# Reshaping a minibinder for ribosomal protein eL38

The binder covers a lysine-rich stretch of β-strands, adjoining loops and the N-terminus of its target, large ribosomal subunit protein eL38 from Saccharomycetales. All structures and binding outcomes here are computed, and none comes from an experiment.

Target sequence: MAREITDIKQFVELARRSDVKTATIKTHTISKSNGKKVNQTKFKVRGTKYLYTLIVNDEGKAKKLVQALPPTLKVTQV

Starting binder, 81 residues: PSEGEKMELRLVRKLRKHSPNSNKIVRRLRRVARQFPSEQAREDFVDAVQDTFDENYGQPDAVLLAALSKKISAIEAAQRS

The predicted pose of the binder on its target:
């Protein structure tokens, strides 16, 4: 499994690294075991050595994070 | 072992624990993973298959395995075109 990050601030710091050039944002609809469906947004950045993934379930926090990403990143939404 | 191989092995363990009928998909996952020319491409492949696993975790095994097979086939076709 890719390196999973759970702290948004830690993820933003990783995204600011000079070796991080691209970020990918994926949104998934996940079926919970109780039958409910939720949207999950995954933010992925690739450094020299690892792919780092942050999982955000809150749409508002996900939107704020997109705005907090460095302007130098090439962001791809999938 | 490389980071992509470690990711692949972790996903394989999850598949086998979750679905005892996963032998076919595991074999295919490993075969296709070796077709990629770089470590980053292998990592991206395993990550994409992991995303499909996560999306379908709460679904019946047949639905999960079909989704994984479809994802691997789509990636394999894109690689060959």

The binder's third helix presents acidic side chains to target Lys26, His28, Lys42, Lys44 and Arg46, while its first helix rests against target Met1, Ala2 and Tyr50. Each round changes the best binder so far, called the reference.

## Round 1

Changing arginine 10 to glutamine, aspartate 54 to phenylalanine and glycine 58 to alanine lowers predicted affinity. No reliable pose emerges, so explanations are tentative, but phenylalanine cannot keep the salt bridge to target Lys42. The reference stays.

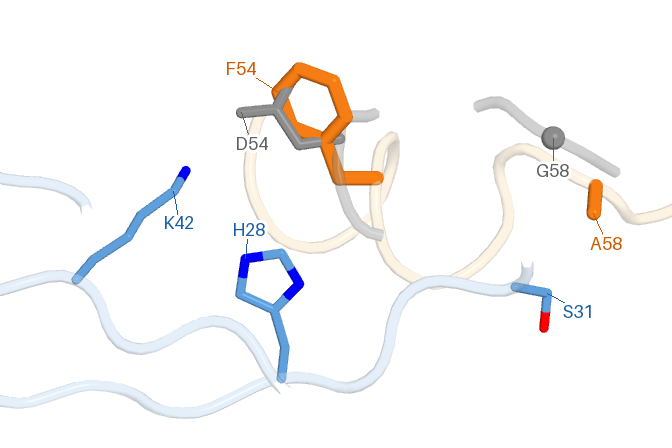
Aspartate 54 to phenylalanine and glycine 58 to alanine near target Ser31 and Lys42, with old side chains gray, new ones orange and target residues blue. Here and below, any dashes link polar atoms that lie close in one sampled model; the description keeps to bonds found in a majority of the models.

## Round 2

With glutamate 3 to serine and aspartate 47 to methionine, the design underperforms in silico. Its placement is uncertain, but serine may not reach target Tyr50, and methionine offers no charge to pair with target Lys44.

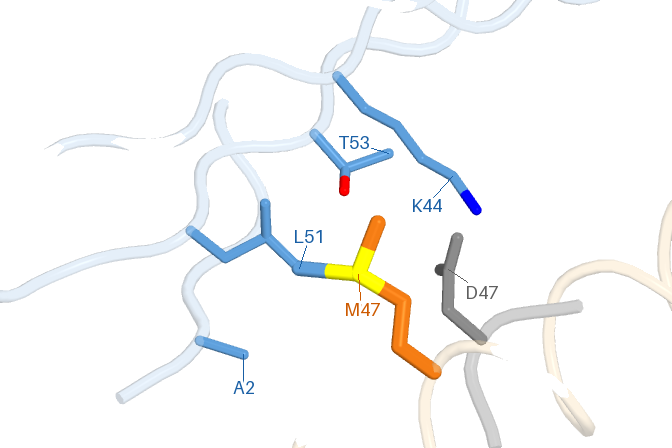
Aspartate 47 to methionine, near target Lys44 and Leu51.

## Round 3

Changing glutamine 35 to leucine and glycine 58 to glutamate raises predicted affinity sharply. In the binder's loop, Gly58 only grazes target Ser31, whereas Glu58 forms a salt bridge with target Lys32 and hydrogen bonds with target Ser33. Binder Glu55 and Gln59 also gain hydrogen bonds to the target backbone.

Leu35, in the binder's second helix, makes no lasting contact, so the loop is the likelier explanation, though neither change is tested alone. Both enter the reference.

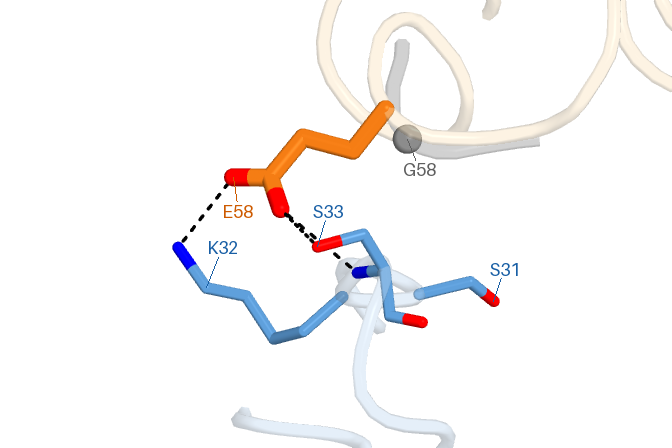
Glycine 58 to glutamate, near target Ser31, Lys32 and Ser33.

## Round 4

Aspartate 44 to glutamate with glutamate 58 to histidine comes out far behind in the prediction. No dependable pose results. Mostly neutral histidine probably loses the pairing with target Lys32, and the longer acid may fit target Arg46 less well.

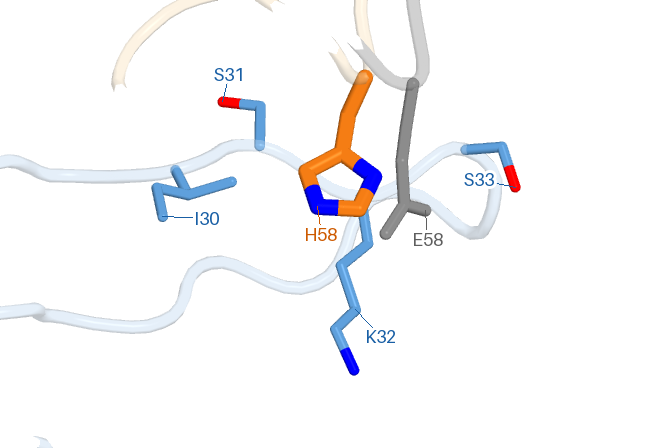
Glutamate 58 to histidine, near target Lys32 and Ser33.

## Round 5

Together, glutamine 40 to alanine, glutamate 43 to glutamine and aspartate 54 to glutamate outperform the reference in silico. All three lie in the third helix and are carried forward.

Binder Glu54, one carbon longer, keeps the salt bridge to target Lys42 and also reaches target His28. Binder Gln43 trades a salt bridge with target Arg46 for a hydrogen bond and packing, and its amide bonds to the backbone of target Lys49. Binder Ala40 preserves the contacts with that arginine.

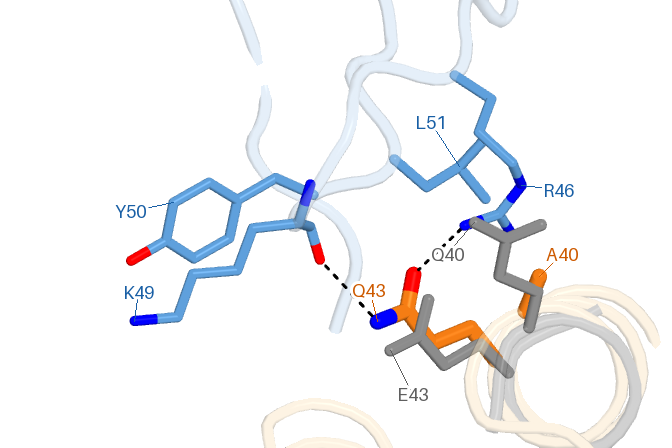
Glutamate 43 to glutamine and glutamine 40 to alanine, near target Arg46 and Lys49.

## Round 6

Changing glutamate 54 to serine, glutamate 58 to glycine and glutamine 59 to asparagine is predicted to diminish binding greatly. The pose is unresolved, but removing the acids facing target Lys42 and Lys32 is a plausible cause.

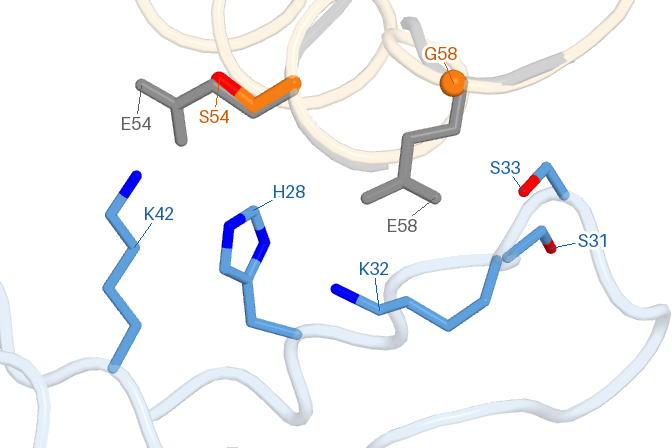
Glutamate 54 to serine and glutamate 58 to glycine, overlaid on the reference pose near target Lys32 and Lys42.

## Round 7

After lysine 14 to valine, glutamine 43 to methionine and glutamate 54 to histidine, predicted affinity falls steeply, with no credible pose. Methionine cannot reproduce the amide's hydrogen bonds to target Arg46 and Lys49, and histidine probably pairs poorly with target Lys42.

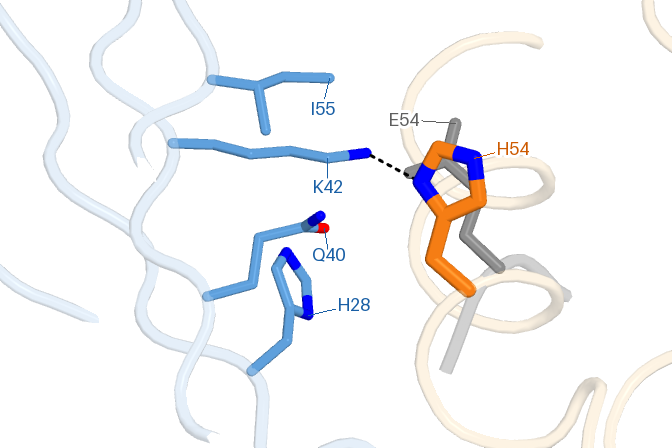
Glutamate 54 to histidine, near target His28 and Lys42.

## Round 8

Aspartate 44 to glutamate, aspartate 47 to glutamate and glutamate 58 to serine together underperform badly in silico. The binder's position is unclear. Longer acids may overshoot target Arg46 and Lys44, or losing the charge opposite target Lys32 may suffice.

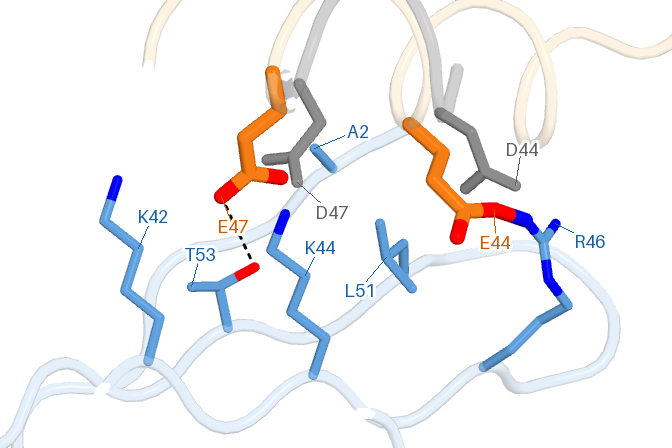
Aspartates 44 and 47 to glutamate, near target Lys44 and Arg46.

## Round 9

Changing glutamate 3 to histidine, glutamate 55 to aspartate and glutamate 58 to lysine leaves the design far behind in the prediction. Although no pose is trustworthy, lysine would likely repel target Lys32, and aspartate may fall short of target Lys26.

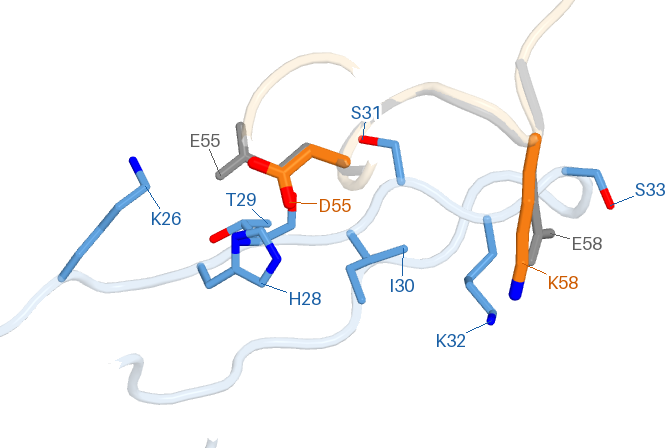
Glutamate 55 to aspartate and glutamate 58 to lysine, overlaid on the reference pose near target Lys26 and Lys32.

## Round 10

With methionine 7 to leucine, glutamate 55 to lysine and glutamine 59 to glutamate, predicted affinity drops sharply. The complex is poorly defined. Charge reversal opposite target Lys26 is one suspect, and branched leucine may also disturb packing against target Met1 and Ala2.

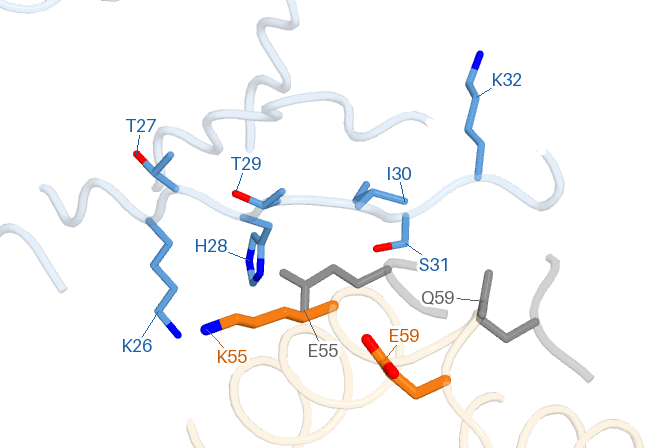
Glutamate 55 to lysine and glutamine 59 to glutamate, near target Lys26, His28 and Ser31.

## Round 11

Glutamine 50 to asparagine with glutamate 54 to tyrosine is predicted to diminish binding severely, leaving no clear pose. Binder Gln50 has no stable target contact, which points toward the loss of the acid beside target His28 and Lys42.

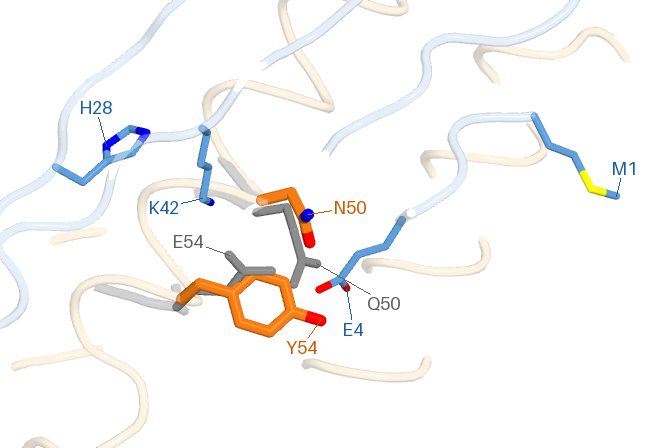
Glutamate 54 to tyrosine and glutamine 50 to asparagine, near target His28 and Lys42.

## Round 12

Alanine 40 to valine plus glutamate 58 to proline underperforms heavily in silico. The variant cannot be placed reliably. Proline removes the charge facing target Lys32 and may distort the loop, while valine could crowd target Arg46.

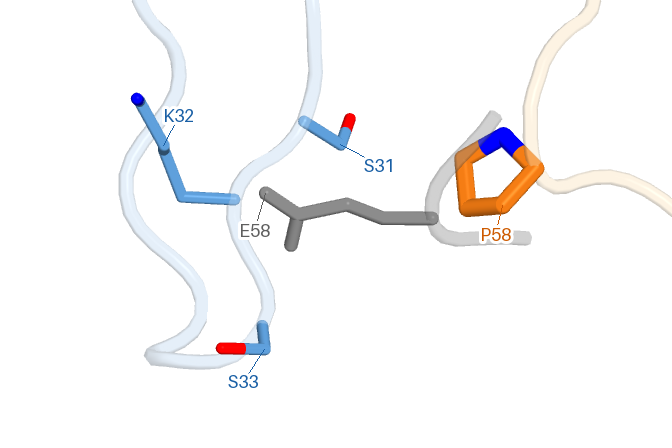
Glutamate 58 to proline, near target Lys32 and Ser33.

## Round 13

Changing lysine 6 to leucine and arginine 10 to tyrosine is predicted to boost binding. In the binder's first helix, Arg10 now only brushes target Met1, whereas Tyr10 packs against it, as aromatic rings often do with methionine. Binder Glu3 gains a salt bridge to target Arg3.

Binder Leu6 makes no persistent contact, though shedding two positive charges may suit this basic target. Both changes join the reference.

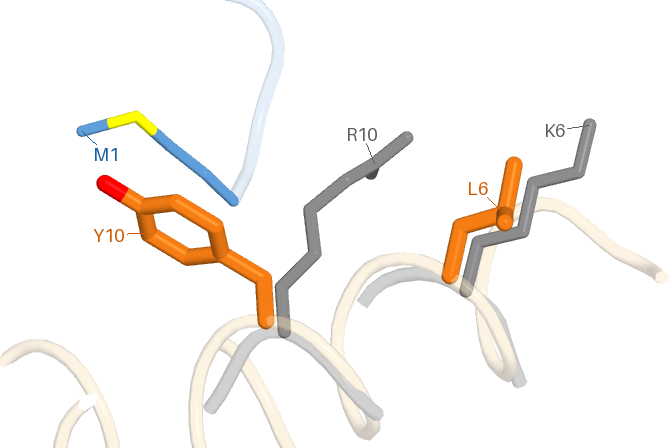
Arginine 10 to tyrosine and lysine 6 to leucine, with target Met1.

## Round 14

With tyrosine 10 to arginine, aspartate 44 to proline and glutamate 55 to aspartate, predicted affinity plunges, and no convincing pose remains. Proline may kink the third helix and cannot pair with target Arg46. The other changes may weaken contacts with target Met1 and Lys26.

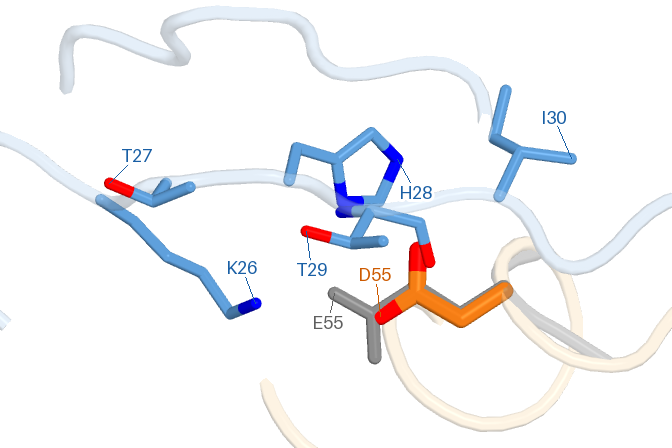
Glutamate 55 to aspartate, overlaid on the reference pose near target Lys26 and His28.

## Round 15

Aspartate 47 to serine with alanine 74 to glutamate comes out behind in the prediction. Binder Ser47 hydrogen-bonds to target Lys44 but gives up the salt bridge and the packing against target Leu51. That probably explains the decline, since binder position 74 makes no steady contact either way.

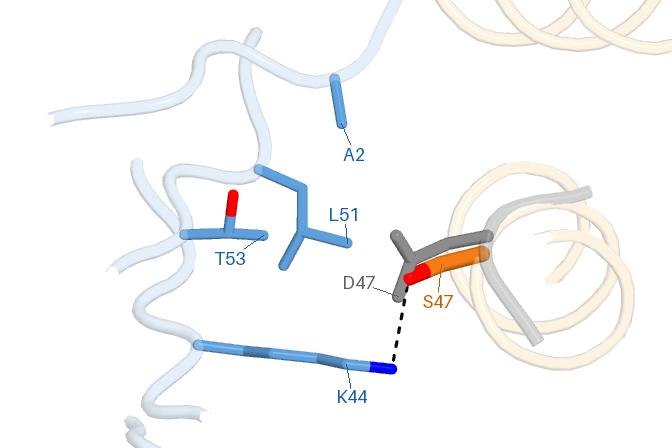
Aspartate 47 to serine, near target Lys44 and Leu51.

## Round 16

Changing glutamate 55 to lysine and asparagine 56 to methionine greatly lowers predicted affinity. Binder Lys55 keeps its backbone bond to target Ser31 but loses the salt bridge to target Lys26 and hydrogen bonds to target His28 and Thr29. Binder position 56 remains peripheral, so charge reversal is the likelier cause.

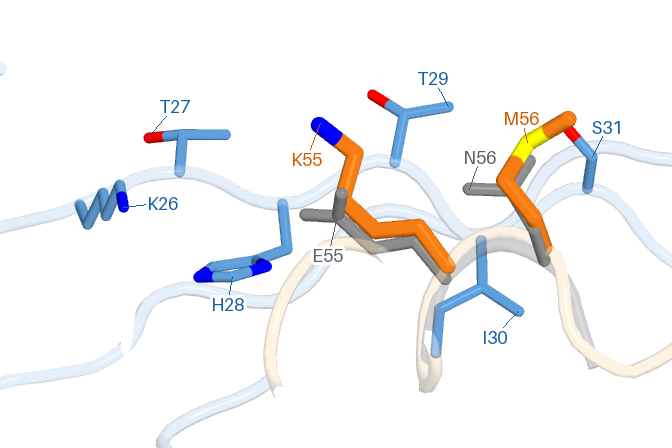
Glutamate 55 to lysine and asparagine 56 to methionine, near target Lys26, His28 and Ser31.

## Round 17

Glutamine 43 to glutamate with glutamate 58 to lysine trails far behind in the prediction. The binding mode is uncertain, but glutamate cannot donate hydrogen bonds to the target backbone as glutamine can, and lysine would put like charge beside target Lys32.

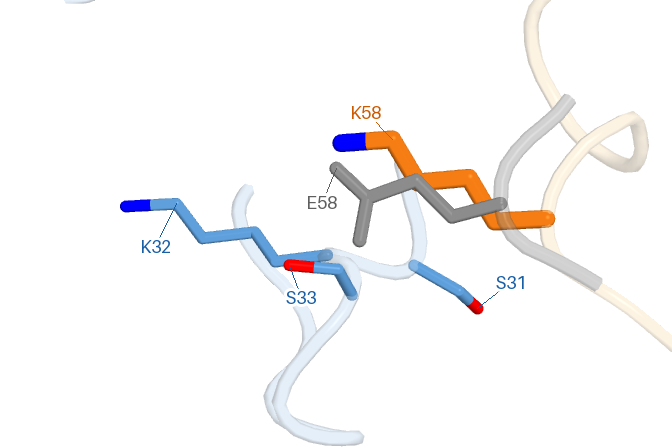
Glutamate 58 to lysine, near target Lys32 and Ser33.

## Round 18

Glutamate 54 to glutamine plus glutamate 58 to tyrosine underperforms by a wide margin in silico. Binder Gln54 hydrogen-bonds to target Lys42 but leaves target His28, while binder Tyr58 lies against target Ile30, Lys32 and Ser33. Both salt bridges vanish, as does the one from binder Glu55 to target Lys26, suggesting that neutral contacts are poor substitutes here.

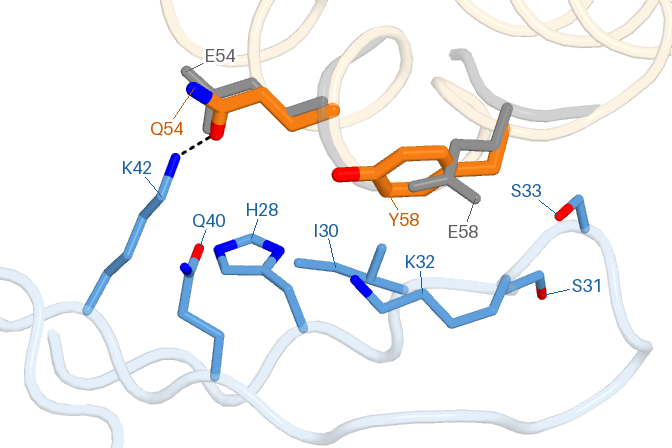
Glutamate 58 to tyrosine and glutamate 54 to glutamine, near target Lys32 and Lys42.

## Round 19

Changing aspartate 51 to tryptophan, glutamate 54 to tyrosine and glutamate 55 to glutamine is predicted to diminish binding drastically. No firm pose emerges, plausibly because target Lys26, Lys42 and Lys44 lose acidic partners while two bulky rings enter the interface.

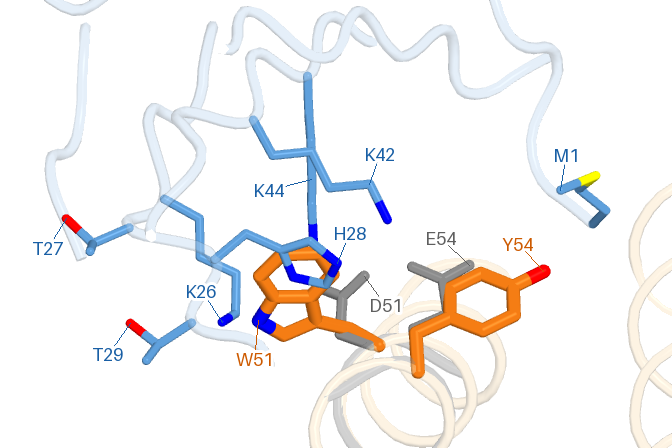
Aspartate 51 to tryptophan and glutamate 54 to tyrosine, overlaid on the reference pose near target His28, Lys42 and Lys44.

## What the predictions favor

The round 13 design is the best overall, far ahead of the start in predicted affinity. It carries Leu6, Tyr10, Leu35, Ala40, Gln43, Glu54 and Glu58.

Final binder: PSEGELMELYLVRKLRKHSPNSNKIVRRLRRVARLFPSEAARQDFVDAVQDTFEENYEQPDAVLLAALSKKISAIEAAQRS

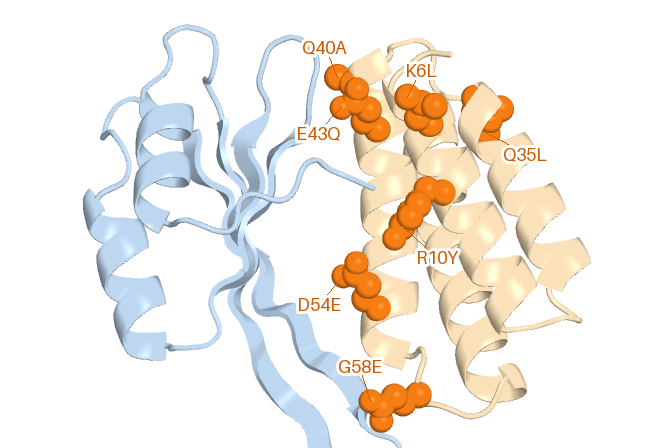
The final complex, with the target pale blue, the binder pale orange and side chains that differ from the start as orange spheres.

The predictions favor a row of acids along the binder's third helix and following loop: Asp44 for target Arg46, Asp47 for target Lys44, Asp51 for target Lys42 and Lys44, Glu54 for target Lys42 and His28, Glu55 for target Lys26 and His28, and Glu58 for target Lys32 and Ser33.

Around them, the favored binder has a small Ala40, glutamines at 43 and 59 that bond to the target backbone, Met7 and Tyr10 covering target Met1, and Glu3 pairing with target Arg3.

Because changes always come in groups, individual preferences remain inferences. The predictions argue against neutral, bulky or positive replacements at binder positions 47, 54, 55 and 58, and against prolines at the interface. Even swapping aspartate and glutamate calls for care, since reach appears to matter alongside charge.